# Changing a nanobody against a Spirochaetales response regulatory domain-containing protein

Target, a response regulatory domain-containing protein from Spirochaetales (possibly one domain of it): MKTIRNVLILVDEADTIKEVGRQLASYMAPVHVAIVDAADFAATDLLPADAYFLGCQEPHPARFCEVERVLKGINLAGRPCGLFTLSSKSAIEYLRSISQDAELAVFSEPLFFESLKPVDRAPKVKAWVHAVLGRS

Starting nanobody, numbered sequentially along the chain: QVQLVESGGGLVQVGGSLRLSCVVSGSISSDYNIGWYRQAPGKRREMVADIFSSGVLVYAGSVKGRFTISRDNAKKTSYLQMNNVKPEDTGVYYCRLEDDGDYWGQGTQVTVSS

Modelled complex:
């Protein structure tokens, strides 16, 4: 079983998506997390990470073009991946489509953050993060 | 009354190092997060590094491997060690503290010169 030490969180420009990313990171101890805007992404951001989270509020092909290009040309066989959004099914479908060729172990349940009642967010998001990372 | 005071900003040459400090005064929860944000002219304020009460360290991709955040809970102080600085690191650096509230410092200017 591979120990997860480094996590990459890829986000779009939406401040709310970036803040969800920070909240995800808060439940990942003990790891190092890089939060990277997709527009600033470089292939070298992928190499150190043992697990991945991809999030956006809307499909944004121009912002994610480098992410898509790199993921199509690399094999990340079996590394855990979680997909998240605020409320957009189309965002999840888009993130799944750009990640499918990299052989990531994409967790079957995406996170729809705004579908959670505020009182439930902390425990359910924590549980979801742990499920993606293979923790119980 | 919670106050955050940044210090340590200034002029630094490309490739050099600088250490920023943020001292927190006032009554805060023992479970607080503290981090550093920066704003370059004409750009939005962006996260640079966070250290959570849980011990998780978070970095912006642009600074990972070059900057190190740390905290001294007894002194209520956070440090940002900036190594191998680049021109794009120029900006005003703000300390941010989150407990039940959300607090910001006044900012300290970092200027990277070639």

Every structure and binding effect described here is predicted by computation, not measured.

## 1. Positions 54, 56 and 58

What happens if we change the nanobody's serine 54 to asparagine, valine 56 to leucine and valine 58 to leucine? All sit in its CDR2 loop. Ser54 grazes target Ser26 and Ala29, Val56 rests on Ala29, and Val58 lies against the target's strand at Val33 and Ile35.

Prediction: Binding is greatly reduced, and the mutant has no reliable pose. The longer leucines may crowd the interface. The starting design remains the parent sequence.

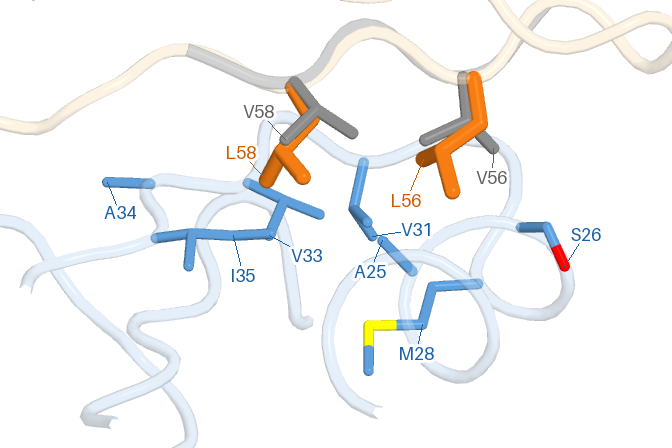
Leu56 and Leu58 overlaid on the parent's pose near target Met28, Val33 and Ile35, with old side chains gray, new ones orange and target residues blue. Here and below, any dashes link polar atoms that lie close in one sampled model; only those that persist from model to model count as bonds in the text.

## 2. Positions 50, 54 and 56

How about aspartate 50 to glutamate, serine 54 to histidine and valine 56 to tyrosine? Asp50 forms a salt bridge with Arg22 on a target helix, while Ser54 and Val56 sit by target Ala29.

Prediction: The mutant binds far worse, with no clear placement. Glutamate keeps the charge, so the bulky rings are likelier suspects.

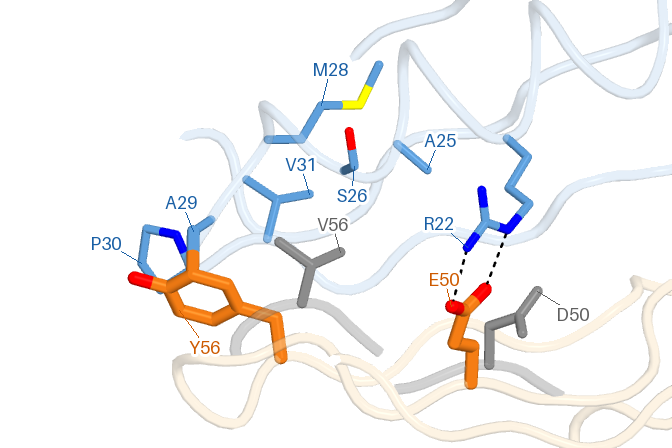
Tyr56 and Glu50 near target Arg22, Met28 and Ala29.

## 3. Positions 54, 58 and 96

What follows from serine 54 to asparagine, valine 58 to alanine and arginine 96 to valine? Ser54 is peripheral, Val58 covers target Val33 and Ile35, and Arg96 in CDR3 sits near the similarly charged target Arg22.

Prediction: Binding falls sharply, leaving the pose uncertain. Alanine may cover the hydrophobic strand too thinly, though any of the changes could be responsible.

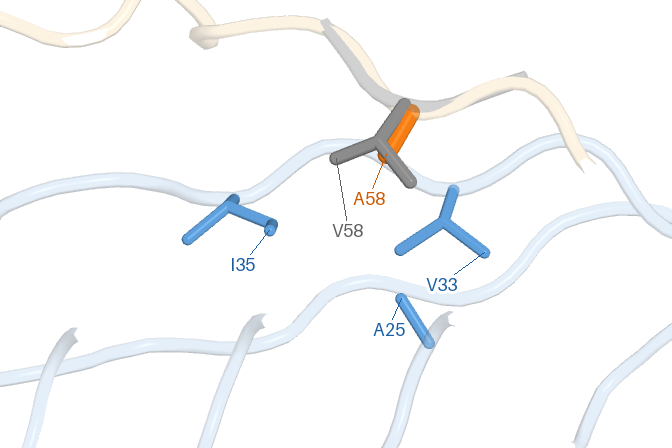
Ala58 near target Ala25, Val33 and Ile35.

## 4. Positions 50, 54 and 58

What if we change aspartate 50 to serine, serine 54 to glutamate and valine 58 to leucine? The old residues respectively pair with target Arg22, brush Ser26 and Ala29, and contact Val33 and Ile35.

Prediction: Binding is much reduced, and no dependable complex emerges. Serine cannot form a salt bridge with Arg22, which plausibly contributes.

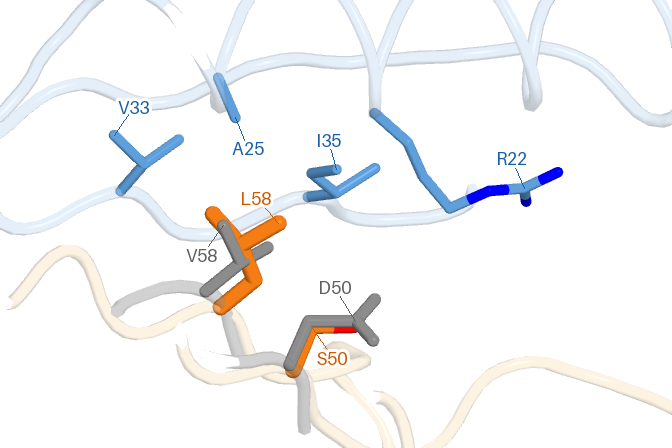
Leu58 and Ser50 near target Arg22, Val33 and Ile35.

## 5. Positions 52, 54 and 59

What about phenylalanine 52 to tyrosine, serine 54 to tyrosine and tyrosine 59 to isoleucine? Phe52 leans on target Arg22 and Ser26, Ser54 skims Ser26 and Ala29, and Tyr59 makes backbone hydrogen bonds with Val33 and Ile35.

Prediction: This mutant binds far worse and cannot be placed with confidence. Isoleucine retains the backbone groups, so crowding by the new tyrosines is one possible cause.

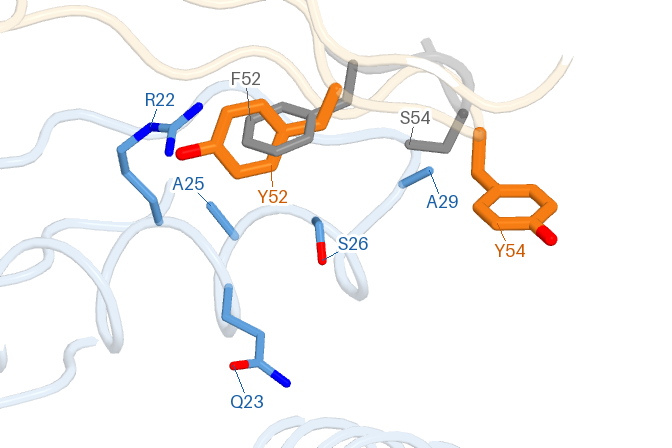
Tyr52 and Tyr54 overlaid on the parent's pose near target Arg22, Ser26 and Ala29.

## 6. Position 96

What does arginine 96 to asparagine do alone? Arg96 holds a positive charge close to target Arg22.

Prediction: Binding is strongly reduced, with no trustworthy pose. Removing a repulsion might be expected to help, so the contacts don't explain this. Arg96 may support the nanobody's own structure.

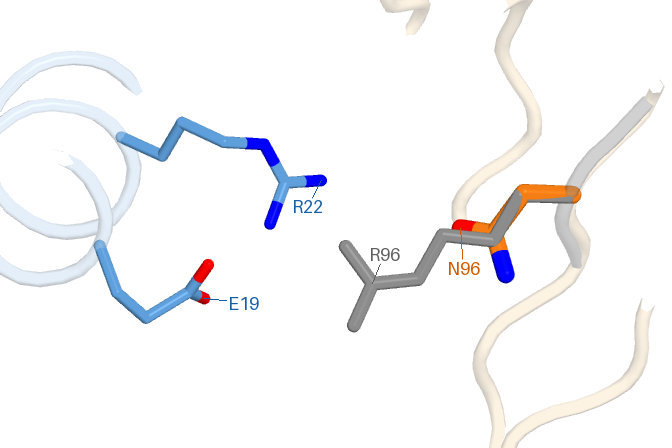
Asn96 overlaid on the parent's pose near target Glu19 and Arg22.

## 7. Position 59

What about tyrosine 59 to aspartate? Tyr59 pairs with target Val33 and Ile35 through its backbone.

Prediction: Binding is improved. Asp59 keeps the backbone pairing and adds a hydrogen bond to target His32, suggesting that a short, acidic side chain suits this strand edge. This mutant becomes the parent sequence.

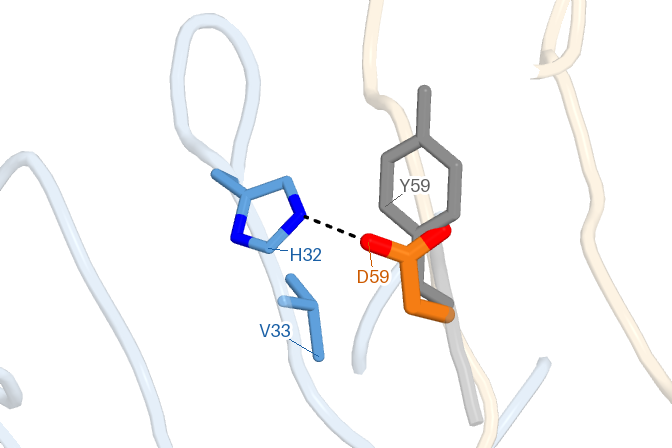
Asp59 beside target His32 and Val33.

## 8. Positions 52, 54 and 56

What happens with phenylalanine 52 to methionine, serine 54 to methionine and valine 56 to alanine? Phe52 contacts target Arg22 and Ser26, Ser54 lightly touches Ser26 and Ala29, and Val56 rests on Ala29.

Prediction: The mutant binds far better. Met52 reaches target Ala25 as well as Arg22 and Ser26, Met54 meets Tyr27, and Ala56 sits against Met28. Flexible methionines may mold to the helix while alanine allows a closer approach, but their effects cannot be separated. All three changes join the parent sequence.

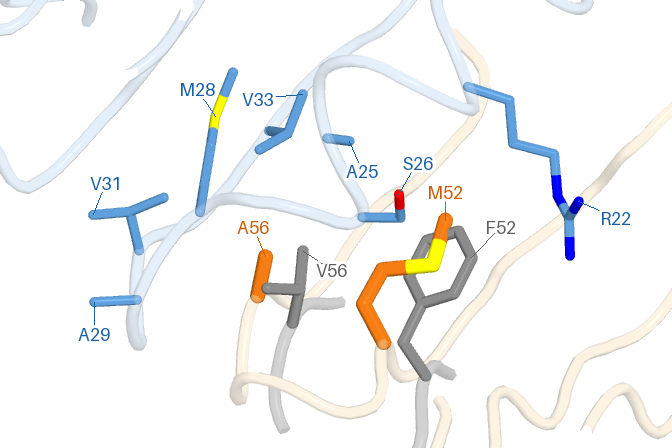
Ala56 and Met52 near target Arg22, Ala25, Ser26 and Met28.

## 9. Positions 33, 54 and 55

How about asparagine 33 to methionine, methionine 54 to glutamate and glycine 55 to aspartate? Asn33, in CDR1, grazes target Arg22 and Ser26. Met54 contacts Tyr27, and Gly55 skirts the target's loop from Met28 to Val31.

Prediction: Binding drops steeply, and the pose is unresolved. The new acids may be poorly suited to this largely nonpolar patch, and losing glycine could strain CDR2.

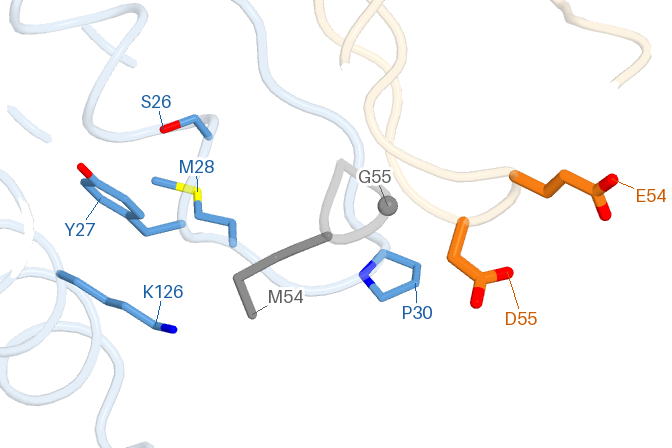
Glu54 and Asp55 overlaid on the parent's pose near target Tyr27, Met28 and Pro30.

## 10. Position 50

What does aspartate 50 to glutamate do alone? Asp50 is salt-bridged to target Arg22.

Prediction: Binding is essentially unchanged. Glu50 keeps the bridge and also packs against Arg22, so charge seems to matter more than length. The parent sequence retains Asp50.

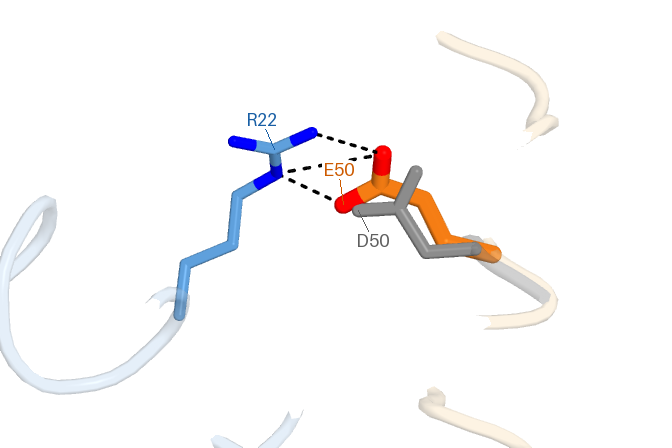
Glu50 beside target Arg22.

## 11. Position 56

What if we change alanine 56 to arginine? Ala56 nestles against Met28 in the target's loop.

Prediction: The mutant binds much worse and has no convincing pose. A long, charged side chain probably cannot fit here, consistent with the earlier mutants carrying leucine or tyrosine.

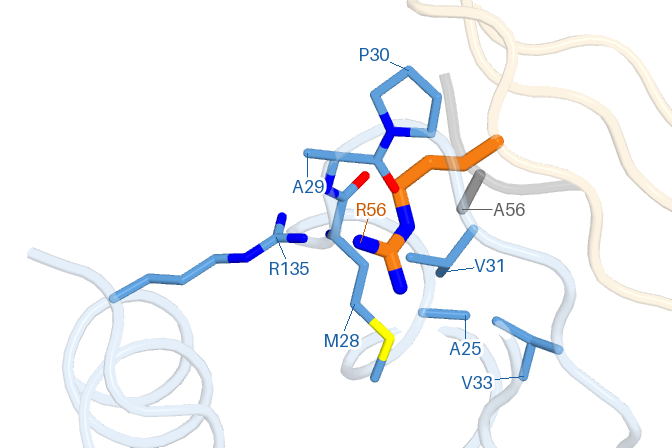
Arg56 overlaid on the parent's pose near target Met28, Ala29 and Val31.

## 12. Positions 52, 56 and 101

What about methionine 52 to tyrosine, alanine 56 to arginine and glycine 101 to aspartate? Met52 lies along target Arg22, Ala25 and Ser26, Ala56 touches Met28, and Gly101 in CDR3 has no lasting target contact.

Prediction: Binding is greatly reduced, with placement again uncertain. Arg56 does this alone, so we learn little about the other changes.

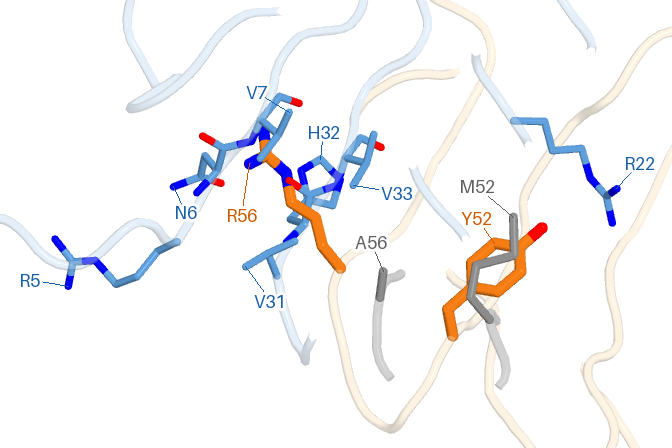
Tyr52 and Arg56 overlaid on the parent's pose, with target Arg22, Val31 and His32.

## 13. Positions 31, 33 and 50

What follows from aspartate 31 to threonine, asparagine 33 to histidine and aspartate 50 to glutamate? Asp31 in CDR1 makes no stable target contact, Asn33 brushes target Arg22 and Ser26, and Asp50 pairs with Arg22.

Prediction: Binding is improved. His33 packs against target Ser26, Glu50 both bridges to and lies against Arg22, and Thr31 makes no persistent contact. Since Glu50 alone was neutral, the histidine ring is a plausible contributor, though it is never tested separately. All three changes enter the parent sequence.

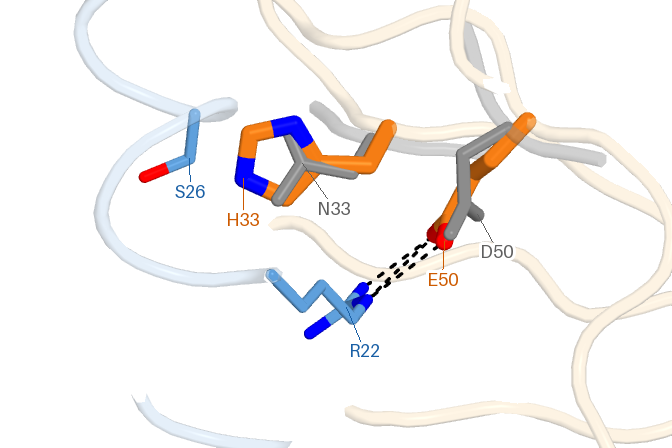
His33 and Glu50 beside target Arg22 and Ser26.

## 14. Positions 50, 52 and 58

How about glutamate 50 to aspartate, methionine 52 to leucine and valine 58 to threonine? Glu50 pairs with target Arg22, Met52 covers Arg22, Ala25 and Ser26, and Val58 contacts Val33 and Ile35.

Prediction: The mutant binds far worse, without a credible pose. Aspartate was tolerated before, so suspicion falls on branched leucine against the helix or polar threonine against the hydrophobic strand.

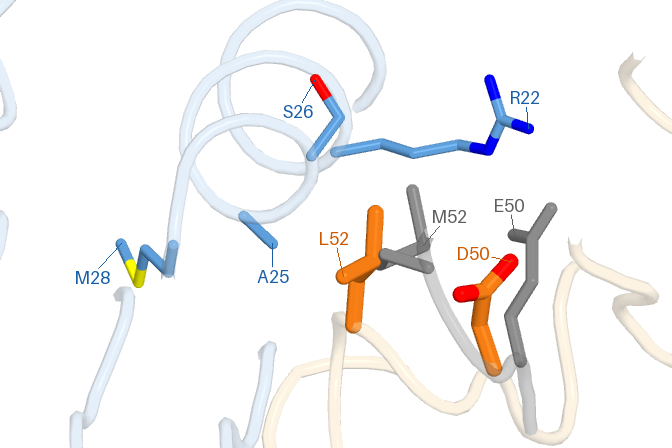
Leu52 and Asp50 overlaid on the parent's pose near target Arg22, Ala25 and Ser26.

## 15. Position 59

What happens if we change aspartate 59 to tyrosine? In the current parent sequence, Asp59 makes backbone hydrogen bonds with target Val33 and Ile35.

Prediction: Binding is reduced. Tyr59 keeps those bonds, but the nanobody's His33 loses its contact with target Ser26, perhaps through a small shift in pose. Asp59 stays, although its earlier bond to target His32 is absent from this parent and cannot fully explain the preference.

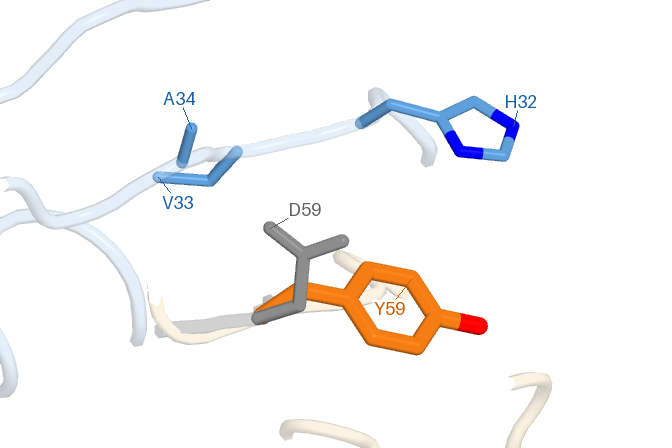
Tyr59 beside target His32, Val33 and Ala34.

## What the target wants

The best design is mutant 13, which has a confidently modelled interface and is predicted to bind far better than the start.

Final sequence: QVQLVESGGGLVQVGGSLRLSCVVSGSISSTYHIGWYRQAPGKRREMVAEIMSMGALVDAGSVKGRFTISRDNAKKTSYLQMNNVKPEDTGVYYCRLEDDGDYWGQGTQVTVSS

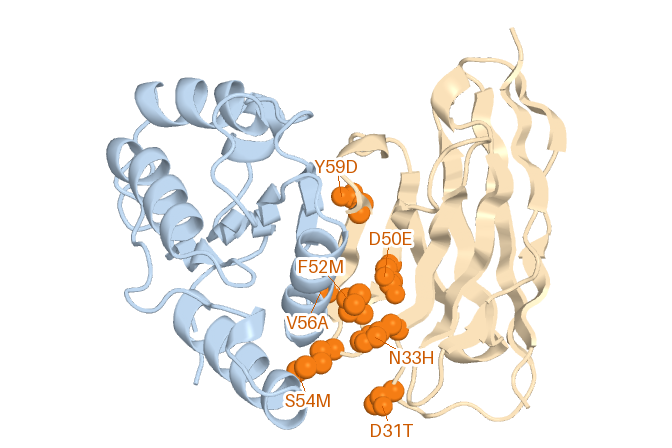
The final complex, with the target pale blue, the nanobody pale orange and changed side chains as orange spheres.

The predictions favor a nanobody that pairs its backbone at Leu57, Asp59 and Gly61 with the target's Val31 to Ile35 stretch. Aspartate is preferred over tyrosine at 59. Hydrophobic Val58 and framework Met47 cover the strand, and every mutant replacing Val58 fares badly, though always alongside other changes.

On the helix, target Arg22 is met by an acid at 50, by Glu98 and by a hydrogen bond from Tyr37. Nearby, the nanobody's Arg44 pairs with target Asp15. The favored packing combines histidine at 33, flexible methionines at 52 and 54, and a small alanine at 56, with Met54 reaching target Tyr27 and Lys126.

The predictions argue most directly against arginine at 56 and against swapping Arg96 for asparagine, despite its apparent charge conflict. Tyrosine at 52 and acids at 54 or 55 also look unfavorable, but that evidence comes only from combined changes.